Side-chain replacements in a minibinder against a Clostridium helix-turn-helix domain protein

The starting design was a helical minibinder of 94 residues that lay against its target, a helix-turn-helix domain protein from Clostridium, mainly through its first two helices.

Target sequence: MKLCRNLFGDIIKNKRVILNLSQEELVAKLNLLGLEINQSDLSRIESLKRPLYDYELYCFCKILDINIDQFISYDMTTLLSEITMK

Starting design: SLLRALEYLSQVYYAFILALGFYRAARREGDEEEVEEYIRRLRRYKELFDRAVEVIEIIAEKLGEPLSEEQREEIREERSKVEASFEEVERELS

In silico complex, binder last:
């Protein structure tokens, strides 16, 4: 398991809200998967104030049906255009 | 810029880690279709990751924007994890 920088809280919150889930309801679903977190943990995750373990991030993606590609905000072509290979 | 390249690297790294988790789950469940899907994603994210590291090294060297020791160590750890994990996946497919 590995502690990851929290680049994901906004996406997690947006998906939860779209699915019309309270933080407590999402916590309950995560607990059923065996992830031990509480509402305070989730609140901090969503506000980018708490890092995540990789197994926690996996659980969020599974419960919220998040497309992994949503975590990549740039495409490689754009990034390469910014690089001075000129 | 260097900061945007580093952010991109982190995003691709975590995409790889997530795909690895889904790959492992699909393997355990015997879901062959999901295994193939996440193998494709793992290969794509590995490619993006390796390219991003190359770009970052070029930026740091060519533009005189040196990486901090903390940034170098983070990249080293991520590269090691990606390489080891990808090699393990490839062995499992053979």
């Amino acid at each position: 398991m590995k502690l990851c920088r929290n680049l994901f809280g906004d996406i997690i919150k947006n998906k939860r809200v779209i699915l019309n889930l309270s933080q407590e309801e999402l916590v309950a679903k995560l607990n059923l998967l065996g992830l031990e977190i509480n509402q305070s943990d989730l609140s901090r995750i969503e506000s980018l104030k708490r890092p995540l373990y990789d197994y926690e991030l996996y659980c969020f993606c599974k419960i919220l049906d998040i497309n992994i590609d949503q975590f990549i905000s740039y495409d490689m072509t754009t990034l390469l255009s910014e690089i001075t290979m000129k | 810029s260097l900061l945007r390249a580093l952010e991109y690297l982190s995003q691709v790294y975590y995409a790889f880690i997530l795909a690895l988790g889904f790959y492992r789950a699909a393997r355990r469940e015997g879901d062959e279709e999901e295994v193939e899907e996440y193998i494709r994603r793992l290969r794509r994210y590995k490619e993006l990751f390796d390219r991003a590291v190359e770009v970052i090294e070029i930026i740091a060297e060519k533009l005189g924007e040196p990486l901090s020791e903390e940034q170098r160590e983070e990249i080293r750890e991520e590269r090691s994890k990606v390489e080891a994990s990808f090699e393990e996946v490839e062995r499992e497919l053979s």

All structures here were predicted, and the changes in binding came from a computational model's assessment of those interfaces, with nothing measured.

On binder helix 1, L18 and F22 covered a largely nonpolar patch formed by target L57, Y58, C61, I68 and F71. Binder Y8 rested against target I72, Y74, M76 and L79, Q11 hydrogen-bonded to target S73, and Y14 lay along the target's N-terminal loop. From helix 2, binder R44 and Y45 engaged target D69. Each step below was compared with the working design, the best found up to that point.

Step 1 made Y14R+A15S+L18G in helix 1, and predicted affinity fell sharply. Binder Y14 had touched target C4, R5, L7 and F8, A15 had met target I72, and L18 had filled the nonpolar patch. The variant could not be placed reliably. Losing so much hydrophobic surface was a likely cause, though no single replacement could be blamed.

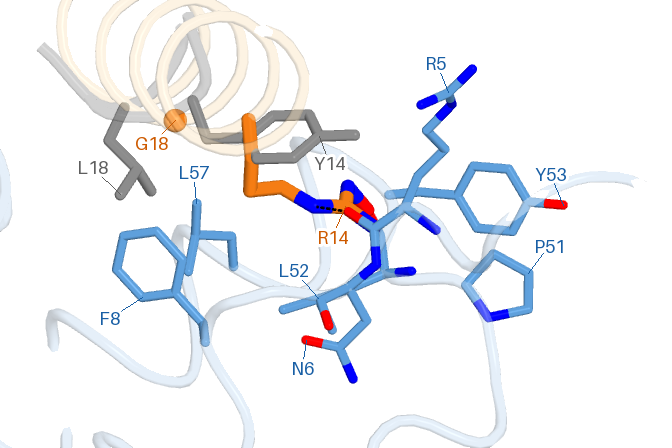
Y14R and L18G near target R5, F8 and L57, with old side chains gray, new ones orange and target residues blue, as in all the close-ups. Throughout, dashed lines are the polar contacts of just the one model drawn; the discussion ignores those that don't recur across predictions.

Step 2, L18F+Y38W, was predicted to be strongly deleterious. Binder Y38, in helix 2, had only grazed target I68, while L18 sat among target L57, C61, I68 and F71. Both replacements added bulk, so crowding was plausible, but the binding arrangement was too uncertain to show it.

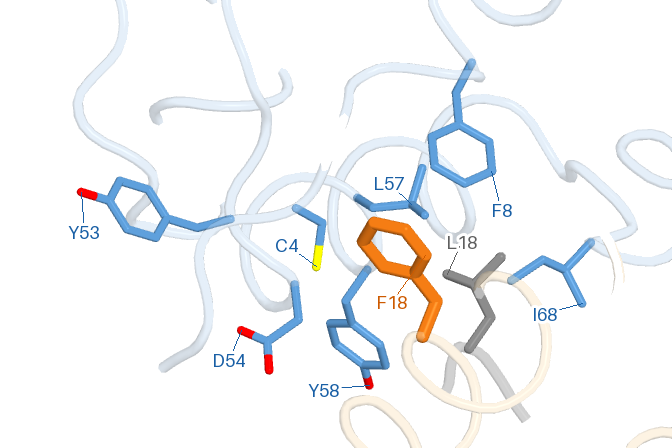
L18F with target L57, Y58 and I68.

With L18D+A19M+G21D in step 3, the modelled interface deteriorated greatly. Binder A19 and G21, both in helix 1, had been at the edge of contact with target I68 and Y58, respectively. Again no dependable pose emerged. Burying an aspartate in place of L18 would be costly, but the other two replacements could also have contributed.

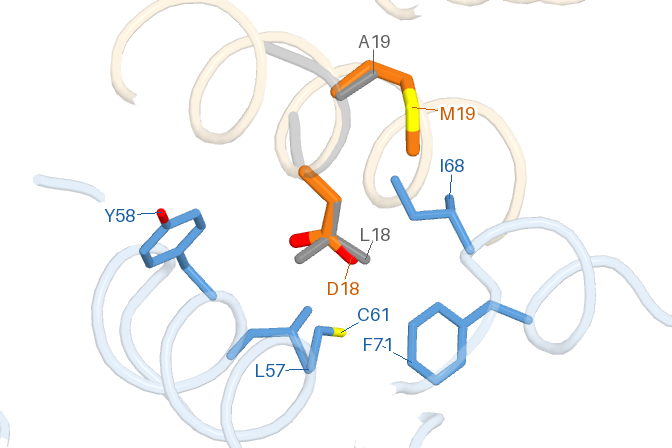
L18D and A19M, laid onto the earlier design's pose, with target L57, C61, I68 and F71.

Step 4 introduced R4D+V12M+R44D and was inferior by the score. Binder R4 had leaned on target Y74, V12 had brushed target I72, and R44 had formed a salt bridge with target D69. The variant's position was uncertain, although an aspartate at 44 would be expected to repel its former partner.

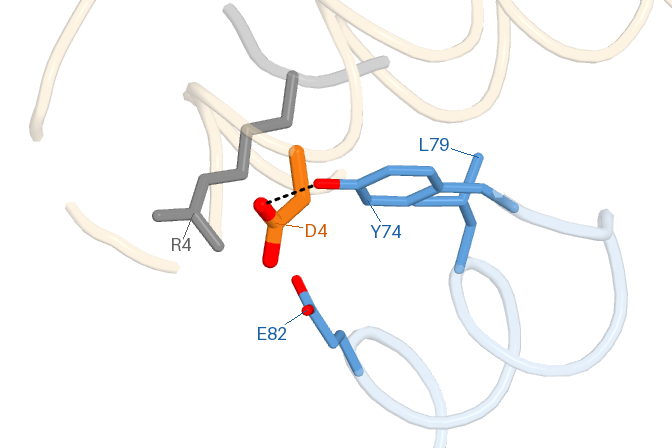
R4D with target Y74, L79 and E82.

In step 5, E74G in helix 3 was predicted to be neutral. The glutamate's salt bridge with target R5 disappeared, and glycine made no lasting contact. That ion pair apparently contributed little, as is common for charges exposed to water. The starting design remained the working design.

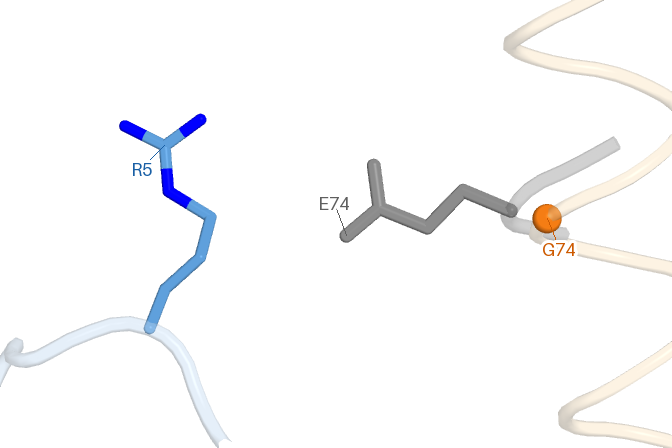
E74G with target R5.

Step 6 tried G21L in helix 1, and predicted affinity rose. Where glycine had hardly reached target Y58, leucine lay against both Y58 and D54, and binder L18 also gained contact with Y58. Leucine probably filled vacant space beside the aromatic ring, and it also favors a helix more than glycine does. G21L entered the working design.

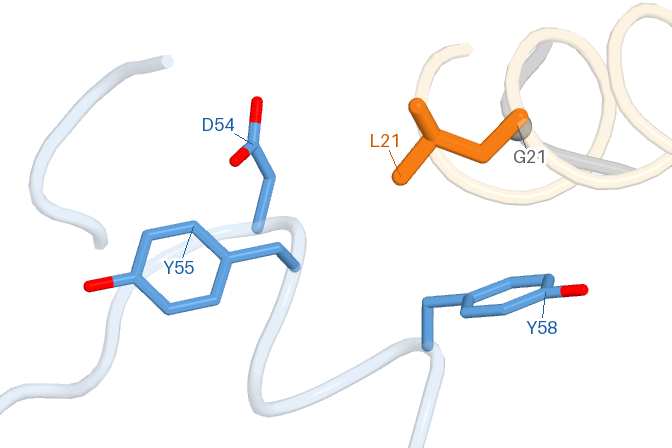
G21L with target D54, Y55 and Y58.

Step 7 combined A5M+E7D+L9F in helix 1 and was predicted to stabilize the complex. Binder M5 extended to target M76 and L79, where alanine had only skimmed L79. Binder D7 formed a salt bridge with target R5 and touched target Y74, whereas E7 had made only marginal contacts. Position 9 had no lasting partner before or after. The nonpolar contact or the charge pair could explain the gain, and all three replacements were carried forward.

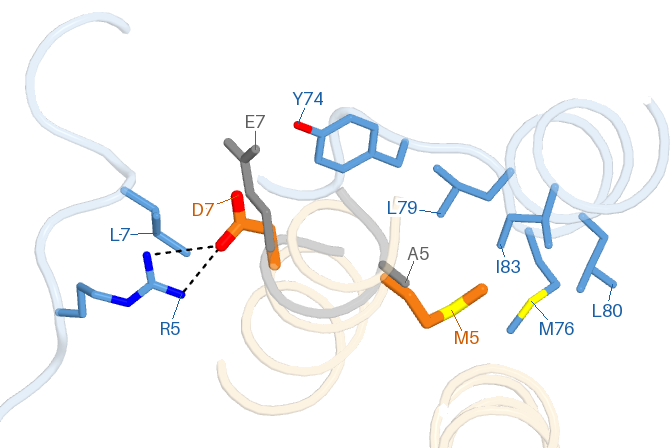
E7D and A5M with target R5, Y74, M76 and L79.

A19M, made alone in step 8, was far inferior by the score. Methionine pressed against target I68, which alanine had scarcely touched, but binder L18 lost target C61. The longer side chain may have wedged helix 1 away from the patch. An added contact can thus come at a neighbor's expense.

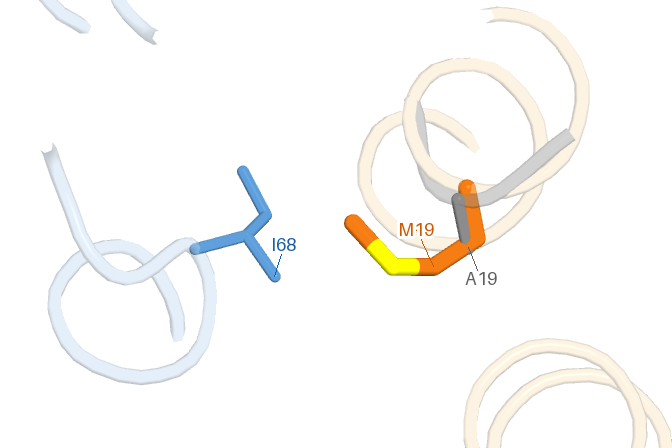
A19M with target I68.

In step 9, R4K+Y8A improved the modelled interface. Binder K4 hydrogen-bonded to target Y74 but lacked the arginine's contact with target L79 and its salt bridge to target E82. Alanine at 8 gave up most of the tyrosine's broad contact. In exchange, binder Q11 gained a hydrogen bond to the backbone of target F71, and binder A52 reached target M76. Removing the ring may have let the helices settle better. Both replacements joined the working design.

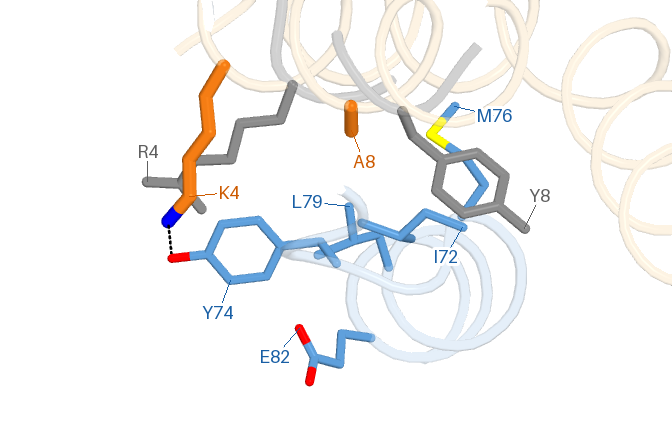
Y8A and R4K with target I72, Y74, M76, L79 and E82.

Step 10, L21F+E29M in helix 1, was predicted to destabilize the complex severely. Binder F21 kept target D54 but lost target Y58, and M29 found no partner where glutamate had been near target K62. Binder Q11 also lost its hold on target F71. The rigid ring may have fitted less well than leucine, though its effect was not isolated.

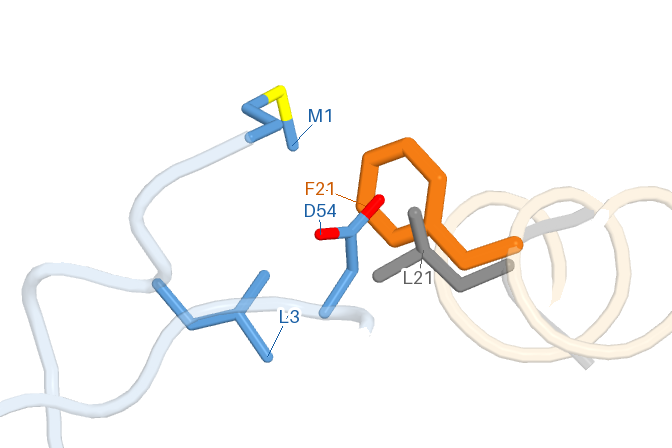
L21F with target M1, L3 and D54, the old binder laid onto the new pose.

Predicted affinity fell in step 11 with R51F in helix 2. Arginine had rested on target T77, while phenylalanine turned to target M76, and binder I56 lost its own contact with M76. Binder K4 also slipped from target Y74. The ring seemed to displace existing packing more than add to it.

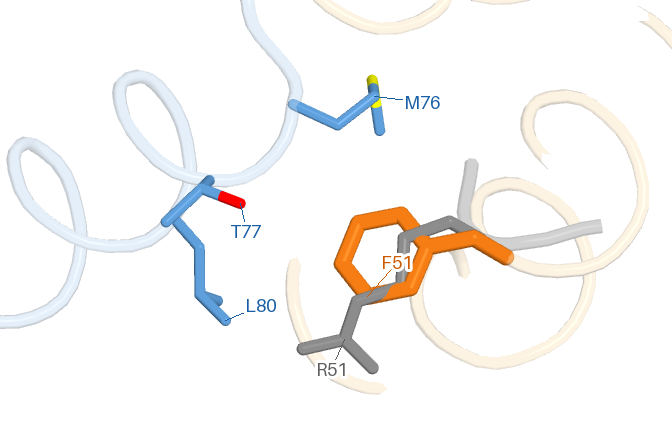
R51F with target M76, T77 and L80.

Step 12 made S1M+L18V+I59V, which left predicted affinity essentially unchanged. Binder M1, at the N-terminus, reached target I83, where serine had had no partner. Binder V18 kept the leucine's partners and added target C61, and V59 in helix 2 moved from target L80 to I83. Binder Y14 lost its hydrogen bond to the backbone of target R5. Gains and losses may have cancelled, and the variant was not kept.

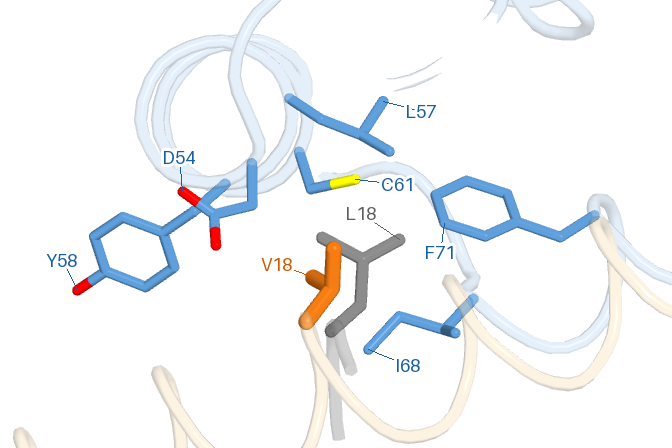
L18V with target L57, Y58, C61, I68 and F71.

Step 13, A8S+V55R, was predicted to be deleterious. Binder S8 touched target M76 more firmly than alanine had, but R55 in helix 2 gave up the valine's packing against target M76 and most of that against L80. Binder Q11 lost hydrogen bonds to target F71 and S73. Polar side chains probably suited this greasy surface poorly.

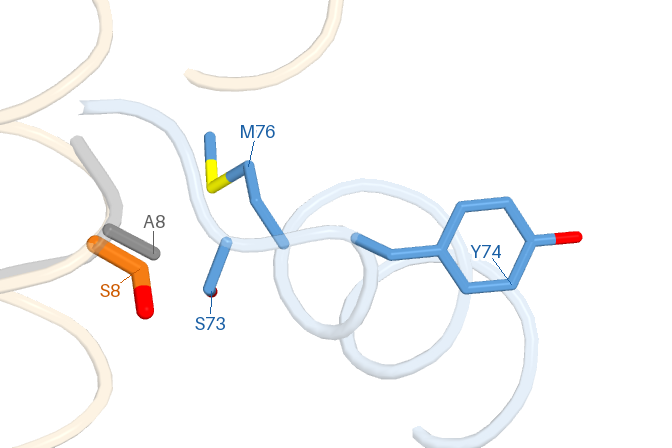
A8S with target S73, Y74 and M76.

The modelled interface deteriorated in step 14 with A8Y+E29Q. The restored tyrosine again met target I72, Y74, M76 and L79, while Q29 made no lasting contact. Binder Q11 lost its bond to the backbone of target F71, and binder A52 lost target M76, reversing gains from step 9. This supported a preference for alanine at 8, although both comparisons included a second replacement.

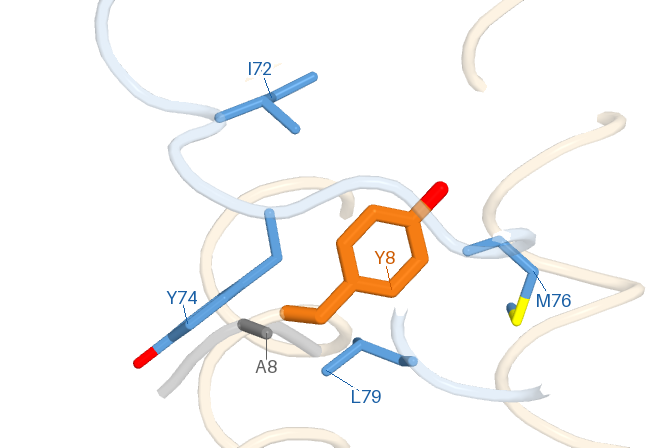
A8Y with target I72, Y74, M76 and L79.

Step 15 brought V55L+I59V+Q71D, and predicted affinity fell. Binder L55 kept target M76 but lost target L80, V59 still touched L80 as isoleucine had, and position 71 in helix 3 stayed out of contact. Leucine may have fitted less well than valine at 55, but the contacts did not settle the cause.

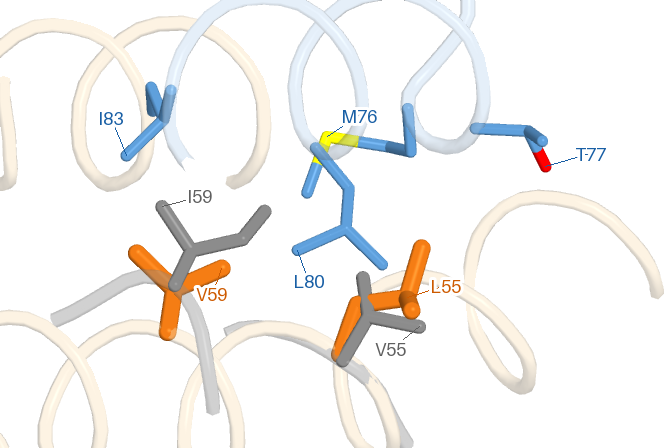
V55L and I59V with target M76, L80 and I83.

Step 16, L18V+I59V, was superior by the score. Binder V18 added target C61 to L57, Y58, I68 and F71, and V59 shifted from target L80 to I83. The shorter side chains may have allowed a closer fit, despite the loss of hydrogen bonds from binder S10 and Y14 to target R5. The pair entered the working design. Step 12 differed only by S1M, so that methionine apparently offset the benefit.

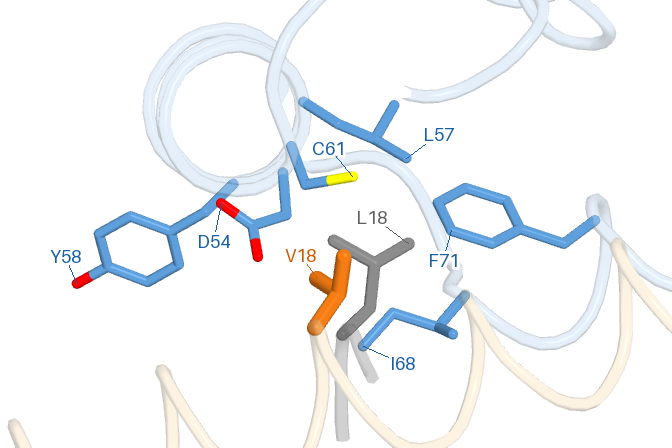
L18V with target D54, L57, Y58, C61, I68 and F71.

In step 17, I17R+A25E+Q71D was predicted to destabilize the complex. In helix 1, R17 added a salt bridge to the isoleucine's contact with target D54. Binder E25 bonded to target Y58 and K62, where alanine had only brushed Y58, and D71 had no partner. Binder V18, however, lost target C61. The new polar pairs perhaps failed to repay the cost of shedding water and disturbing the patch.

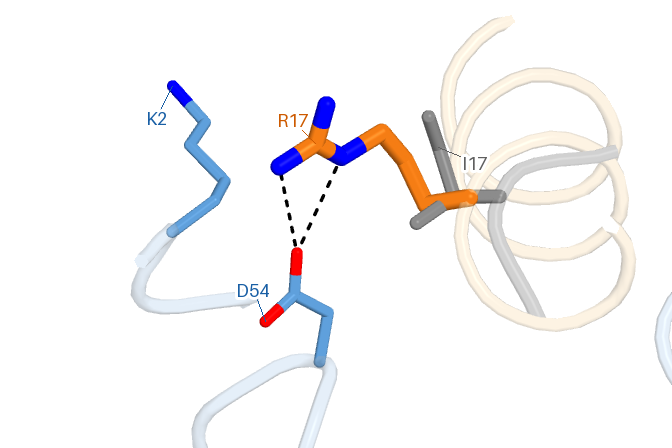
I17R with target K2 and D54.

Step 18 made S68T+E74G+E78M, and the modelled interface deteriorated sharply. Binder position 68, in a loop, touched the target neither before nor after, and E74 had been only near target K2. In helix 3, M78 exchanged the glutamate's salt bridge with K2 for contact with target L3, and binder K4 and A8 both lost target Y74. Since E74G had been neutral in an earlier design, E78M was the likeliest cause, though it was not tested alone.

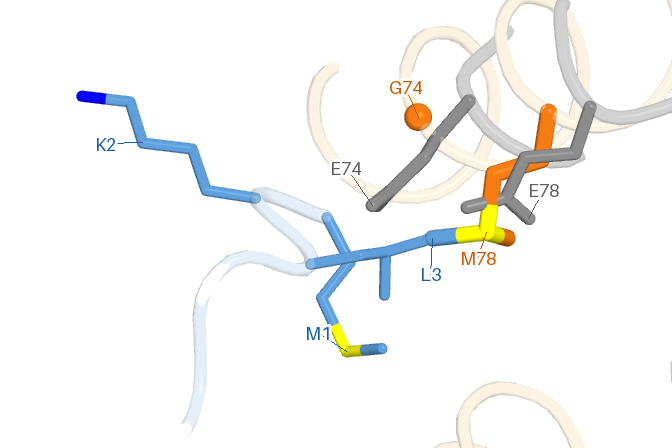
E78M and E74G with target M1, K2 and L3.

The best design overall was that of step 16, which carried R4K+A5M+E7D+Y8A+L9F+L18V+G21L+I59V. It was far superior to the start by the score, and its interface was predicted with confidence.

Final design: SLLKMLDAFSQVYYAFIVALLFYRAARREGDEEEVEEYIRRLRRYKELFDRAVEVIEIVAEKLGEPLSEEQREEIREERSKVEASFEEVERELS

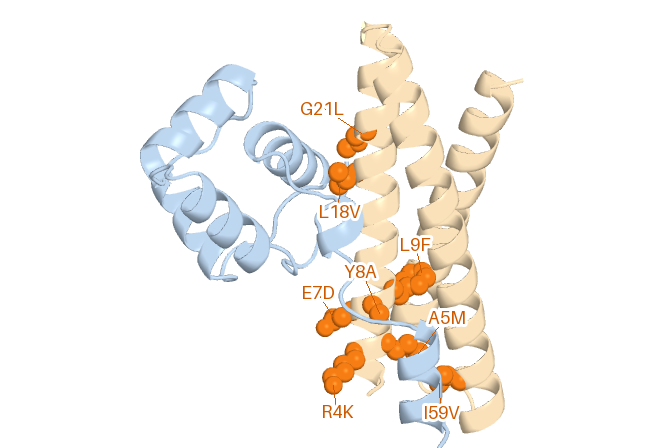
The final complex, with the target pale blue, the binder pale orange and side chains that differ from the start as orange spheres.

The predictions favored a snug nonpolar fit over the target patch of L57, Y58, C61, I68 and F71, with valine at binder position 18, leucine at 21, the retained F22 alongside and alanine left at 19. Against target M76, L80 and I83, they favored alanine at 8, methionine at 5 and valines at 55 and 59, though these were only assessed in combinations. The favored design also kept Y14 against the target's N-terminal loop, and its polar contacts ran from binder Q11 to target F71 and S73, from R41, R44 and Y45 to target D69, from D7 to target R5, and from E78 to target K2.

The predictions disfavored methionine at 19 and phenylalanine at 51, each tested alone. They also went against variants with glycine, aspartate or phenylalanine at 18, a ring at 8 or 21, arginine at 55, or the charge removed at 78. In these models, extra contacts tended not to help when they loosened the existing packing or the hydrogen bonds of binder Q11.